Nanobody variants against a CSD domain-containing protein

Target, a CSD domain-containing protein: MATGVVKWWNSEKGYGFIQVDDGSPDIFVHFSGLQTGQNGLEENQKVEFVVSQGTRGAQAVEVRALD

Starting nanobody, numbered sequentially along the chain: EVQLVESGGGLVQPGGSLRLSCAASGRISDISLTAWYRQAPGKGRELVAGIFRSGSTNYADSVKGRFTISRDNAKNTLYLQMNSLRPEDTAVYYCAASNDRYITRGSIHLELFDYWGQGTLVTVSS

Predicted complex (target, then binder):
């Protein structure tokens, strides 16, 4: 599990970026990577997630809000 | 609308080089990210390299040290210099762009791109 803060979220396109707490590069998050019950994200929201190295690119999955 | 047109593909021997070009036109002032993708027969599209408006770049591990992405803002043209080509590099290469201005850096995912070119074929064979 990694943690970070939502940098921005585009609700129209269903994606955004997370600033990772450990200083790793910002990571893409798509709506499909949110945990069940998480309906979107908001700027500055604290989150936990898993990094997935898929063929379409690195992204955060199993994302949920911590606060 | 943004239009992207690739050129520079062709047949080349292993170890050879090619330079791909992608000319952008239309409403290009808001483009925040451009990238090259490729698709080999029977496979999905994969990121080759991307370059953000800031100049920050990302490369697939399979091409690091061999390929270089660059952009000429005066000509509105994206380039991919491909050196030390291998048969595994054989694919249709696509230029892609995003006009979401909040994209500044980070991981590059296929879902970021709104605009795609028609592709240019690169064949690396003896």
């Amino acid at each position: 599990m990694a943690t970070g803060v939502v940098k921005w979220w585009n609700s129209e396109k269903g994606y955004g970026f997370i600033q990772v707490d450990d200083g790793s590069p910002d990571i893409f998050v798509h709506f499909s990577g949110l945990q069940t019950g998480q309906n979107g994200l908001e700027e500055n929201q604290k989150v936990e997630f898993v990094v997935s190295q898929g063929t379409r690119g690195a992204q955060a999955v199993e994302v949920r809000a911590l606060d | 609308e943004v239009q992207l047109v690739e050129s520079g593909g062709g047949l080349v021997q292993p170890g050879g080089s090619l330079r791909l070009s992608c000319a952008a036109s239309g409403r290009i002032s808001d483009i925040s990210l451009t990238a090259w993708y490729r698709q080999a027969p029977g496979k999905g599209r994969e990121l080759v390299a991307g370059i953000f408006r800031s100049g920050s770049t990302n490369y697939a591990d399979s091409v690091k040290g061999r390929f270089t992405i660059s952009r000429d803002n005066a000509k509105n043209t994206l380039y991919l210099q491909m050196n030390s080509l291998r048969p595994e590099d054989t694919a249709v290469y696509y230029c892609a762009a995003s006009n979401d201005r909040y994209i500044t850096r980070g991981s590059i995912h296929l879902e970021l791109f709104d605009y795609w070119g028609q592709g240019t074929l690169v064949t690396v064979s003896s």

All structures and binding outcomes here were predicted by a model, and none was measured in an experiment.

1. Y102I in the nanobody's CDR3 was predicted to weaken binding. Y102 had rested against target W8 and hydrogen-bonded to it through the backbone, whereas the variant could not be placed reliably. A shorter, β-branched side chain may have fitted the indole ring less well.

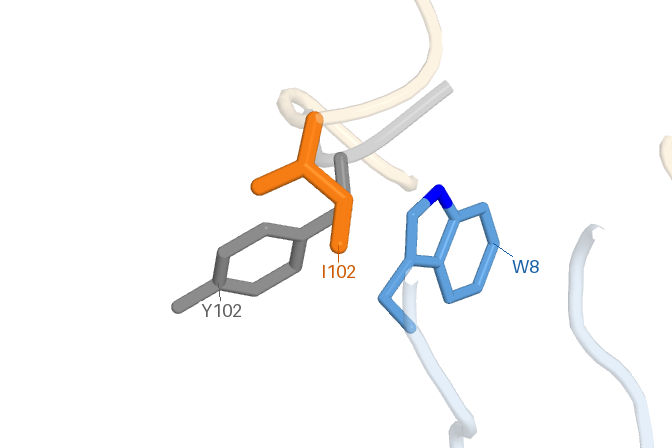
Y102I beside target W8, with the old side chain in gray, the new one in orange and the target in blue. The close-ups each come from a single predicted structure, whose polar contacts are dashed; the text follows the consensus of the predictions, so the two can differ.

2. With I103M and H109T, both in CDR3, the design ranked far lower than the parent sequence. I103 had packed against target W8, while H109 had lain among target F28, R56, G57 and Q59, hydrogen-bonding to Q59. No dependable complex emerged. Threonine was probably too short to span the histidine's site, but this design did not separate the two replacements.

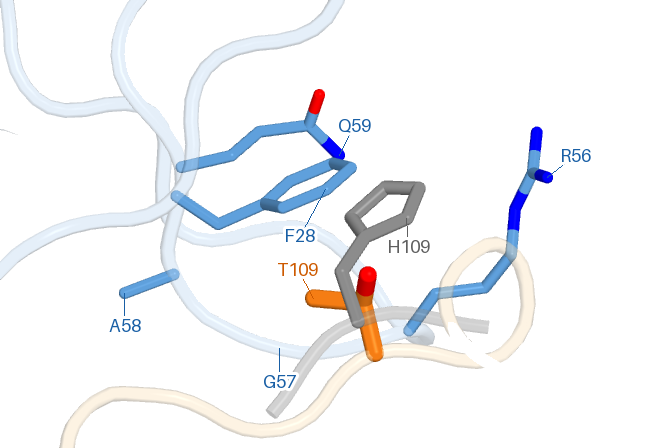
H109T with target F28, R56, G57, A58 and Q59.

3. The predicted effect of S98D in CDR3 was negative. S98 had only grazed target Y15, and the variant's position was uncertain, so the contacts did not explain the loss.

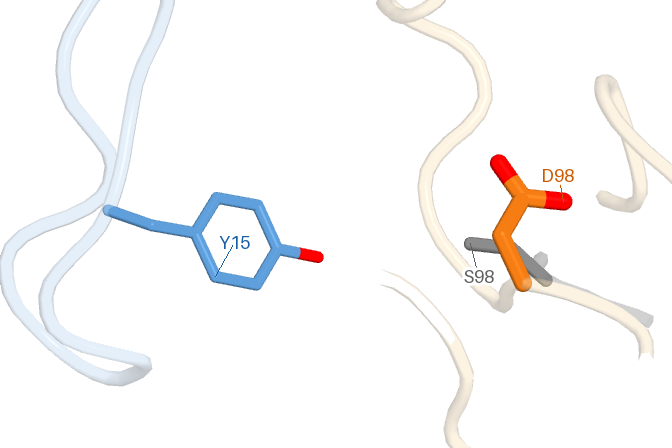
S98D next to target Y15.

4. I103T and L112Y in CDR3 made the nanobody much less likely to bind, by the model. I103 had touched target W8, and L112 had sat against the aromatic patch of target Y15, F17 and F28. The model settled on no clear arrangement. Less hydrophobic surface at 103, crowding at 112, or both could have been responsible.

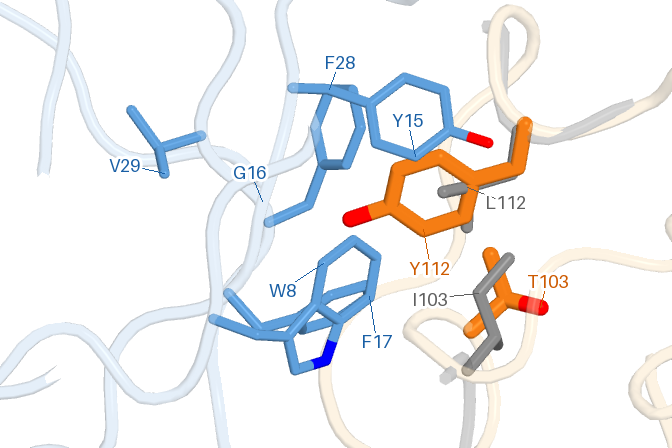
L112Y and I103T laid onto the parent's pose, near target W8, Y15, F17 and F28.

5. D100Y with L110D, both in CDR3, left predicted affinity about the same. Y100 packed against target W8 and N10 but lacked the aspartate's hydrogen bonds to target N10 and Y15. D110 kept the leucine's packing and backbone hydrogen bond with target R56 and added a salt bridge to it. Nanobody T104 lost its hydrogen bond to target K7. Gains and losses may have cancelled, and the parent sequence was retained.

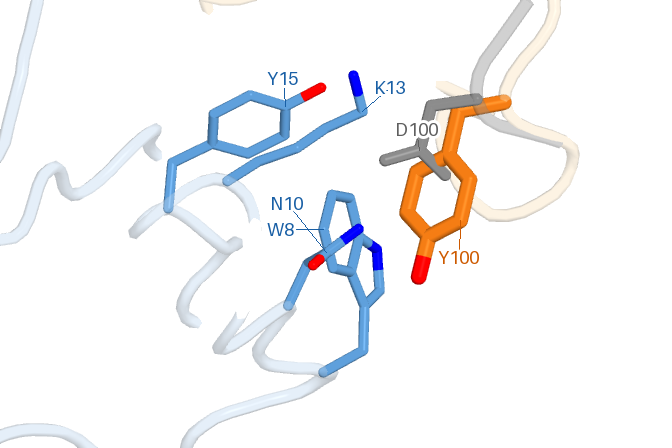
D100Y with target W8, N10, K13 and Y15.

6. Y102S and I108D in CDR3 were predicted to weaken binding greatly. Y102 had leaned on target W8, while I108 had only brushed target R56, G57 and A58. With no trustworthy structure for the variant, the cause stayed open: serine may have offered W8 too little surface, or a charge at 108 may have disturbed the loop.

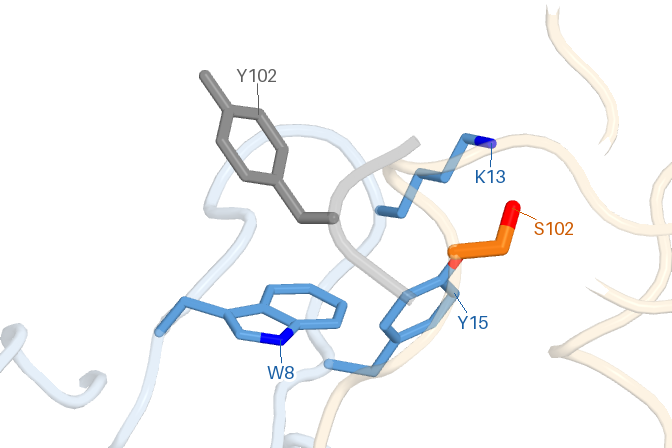
Y102S laid onto the parent's pose, with target W8, K13 and Y15.

7. L110E in CDR3 ranked about level with the parent sequence and was not kept. The backbone hydrogen bond with target R56 persisted, while a salt bridge to that arginine replaced the leucine's packing. At a probably exposed site, where water competes for charges, the exchange may have been an even one.

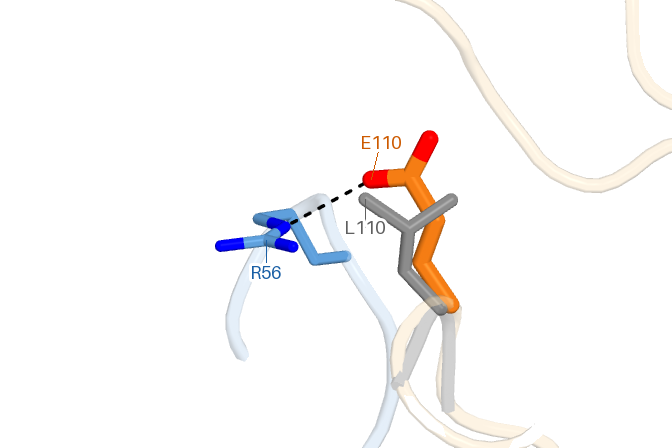
L110E beside target R56.

8. For G106K in CDR3, predicted affinity was much lower. G106 had made only glancing contact with target F17 and D26, and the lysine variant found no convincing placement. Glycine needs little room and permits unusual backbone angles, either of which the loop may have required here.

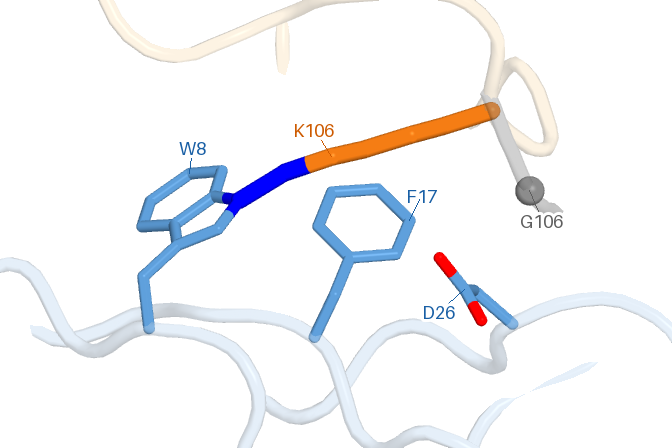
G106K with target W8, F17 and D26.

9. I103M alone ranked lower than the parent sequence. The complex was too uncertain to show new contacts, but flexible methionine may have fitted target W8 less snugly than isoleucine. The drop was smaller than in design 2, suggesting that H109T had added a cost there.

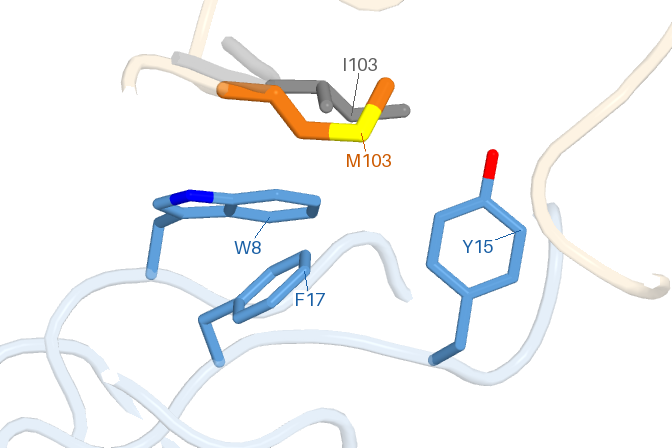
I103M near target W8, Y15 and F17.

10. Together, L110N and L112S had a strongly negative predicted effect. L110 had lain along target R56 and L112 against target Y15, F17 and F28; the variant had no well-defined binding mode. Since position 110 had tolerated other polar residues, losing hydrophobic cover on the aromatic patch seemed the likelier cause, though it was not isolated.

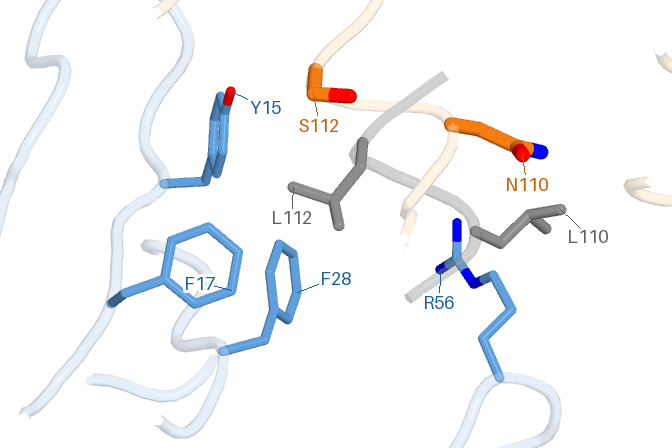
L112S and L110N with target Y15, F17, F28 and R56.

11. Y102R was predicted to strengthen binding, and this design became the parent sequence. R102 preserved the packing and backbone hydrogen bond with target W8, and also reached target N10 and hydrogen-bonded to the backbone of target W9. Arginine's long chain and flat, hydrogen-donating tip plausibly covered W8 as tyrosine had, with a reach that isoleucine and serine lacked.

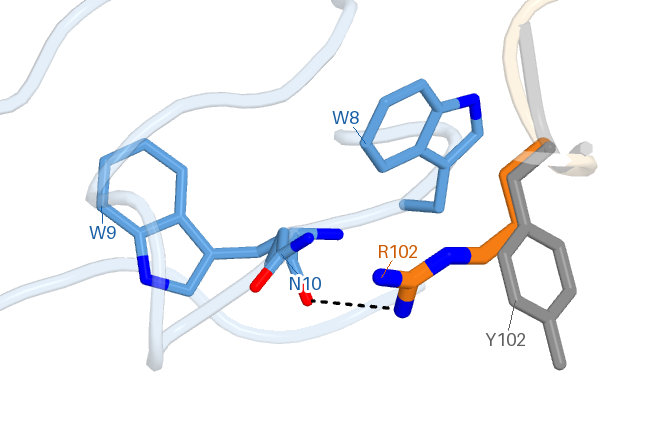
Y102R with target W8, W9 and N10.

12. L110Q made no appreciable difference to predicted binding and was not carried forward. Glutamine gave up the packing against target R56 but held the backbone hydrogen bond. As in design 7, the main chain appeared to matter more here than the side chain.

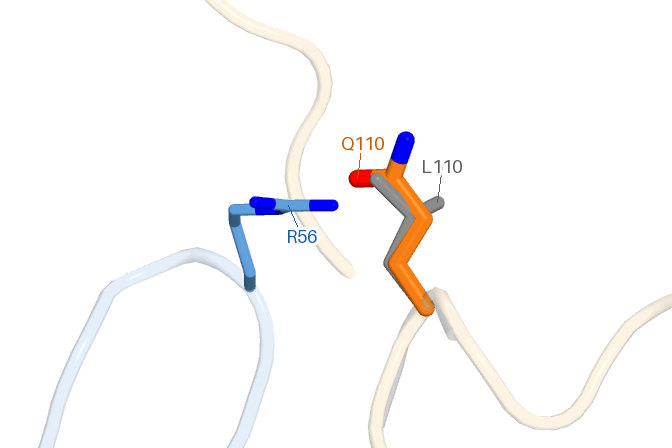
L110Q beside target R56.

13. With S107T in CDR3, the design ranked higher and became the parent sequence. Like serine, T107 paired backbone to backbone with target D26, hydrogen-bonded to the main chain of target F28 and A58, and touched A58. It also packed against target I27. The extra methyl group probably filled a small hydrophobic space while the hydroxyl kept its partners.

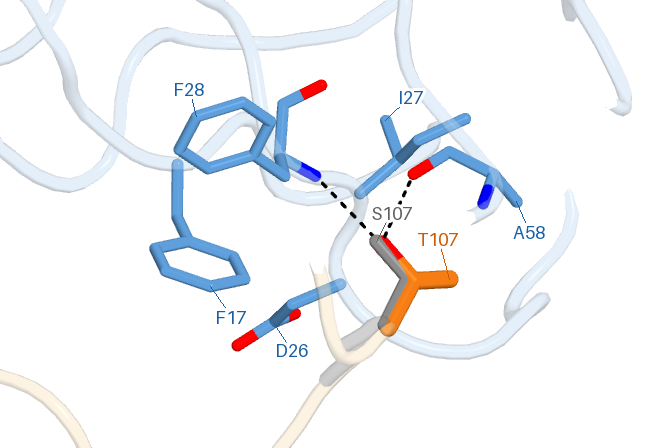
S107T with target F17, D26, I27, F28 and A58.

14. T107S combined with L112I gave much lower predicted affinity. Returning to serine removed the contact with target I27, and I112 reached target F17 and F28 but no longer Y15. The reversal undid the replacement favored in design 13, and isoleucine's branching close to the backbone may have compounded the loss.

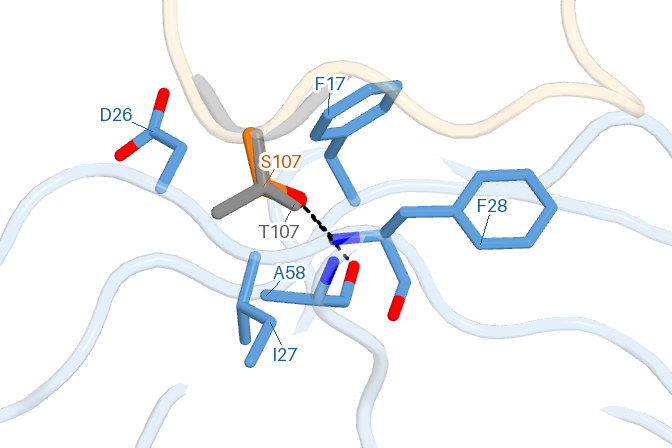
T107S with target F17, D26, I27, F28 and A58.

15. N99G and R105G in CDR3 made binding more likely, by the model, and both entered the parent sequence. N99 had made no persistent target contact, and G99 only skimmed target K13. R105 had formed a salt bridge with target D26 but had also sat near the like charge of target K7; G105 just brushed target F17 and D26. Nanobody D100 regained packing against target W8, which had lapsed since the start. Relief of repulsion or a freer backbone could have outweighed the lost salt bridge, but neither replacement was tried alone.

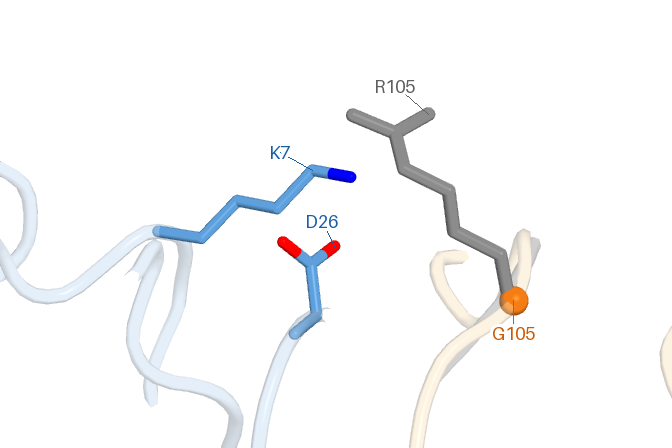
R105G with target K7 and D26.

16. S32G in CDR1 with L112I in CDR3 ranked lower than the parent sequence. Position 32 had no lasting contact with the target before or after, while I112 again kept target F17 and F28 and missed Y15. That repeated loss pointed toward L112I, although an indirect effect of S32G could not be excluded.

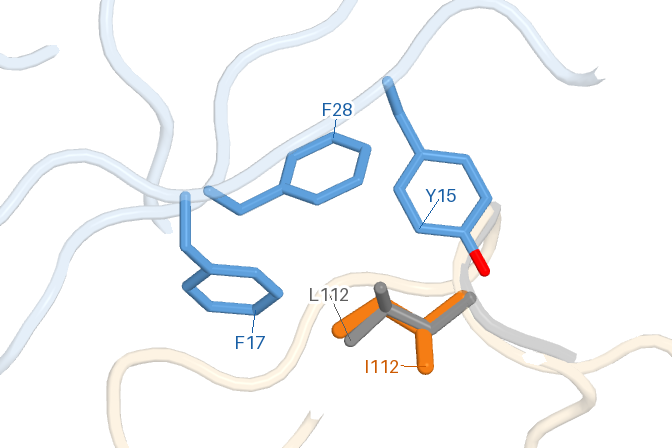
L112I against target Y15, F17 and F28.

17. D100E and H109T were predicted to weaken binding sharply. D100 had packed against target W8 and hydrogen-bonded to target N10, and H109 had contacted target F28, R56, G57 and Q59. The variant's placement was unreliable. Both designs containing H109T fell far, consistent with a need for the histidine, though the longer glutamate may also have fitted poorly.

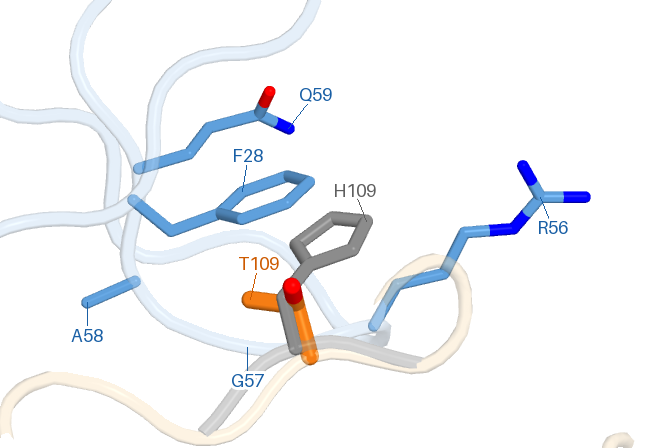
H109T laid onto the parent's pose, with target F28, R56, G57, A58 and Q59.

Design 15 was the best overall, carrying N99G, Y102R, R105G and S107T. It ranked far higher than the starting nanobody, and its interface was predicted with confidence.

Final sequence: EVQLVESGGGLVQPGGSLRLSCAASGRISDISLTAWYRQAPGKGRELVAGIFRSGSTNYADSVKGRFTISRDNAKNTLYLQMNSLRPEDTAVYYCAASGDRRITGGTIHLELFDYWGQGTLVTVSS

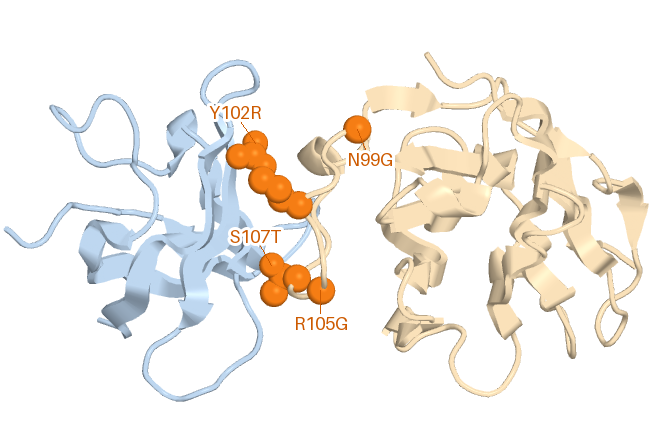
The final complex, with the target in pale blue, the nanobody in pale orange and side chains that differ from the start as orange spheres.

The predictions favored a CDR3 that covered the target's aromatic strand residues and secured itself with polar contacts around them. Target Y15, F17 and F28 were best served by leucine at nanobody position 112. Target W8 was met by nanobody D100, I103 and R102, although the arginine's added contacts with target W9 and N10 did not persist in the final model. Position 107 favored threonine, with a hydroxyl for the target backbone and a methyl for target I27. Position 109 appeared to need histidine, which lay against target F28 and hydrogen-bonded to Q59.

Around this core, nanobody E111 and D114 formed salt bridges with target R56 and K13 respectively, and nanobody T104 hydrogen-bonded to target K7; these positions were never varied. Nanobody position 110 bonded to target R56 through its backbone and accepted several side chains. Glycine was preferred to lysine at 106, and glycines at 99 and 105 were favored as a pair. In the nanobody, the predictions argued against aspartate at 98, isoleucine at 102 and methionine at 103. On the less direct evidence of paired replacements, they also argued against threonine at 109 and against tyrosine, serine or even isoleucine at 112.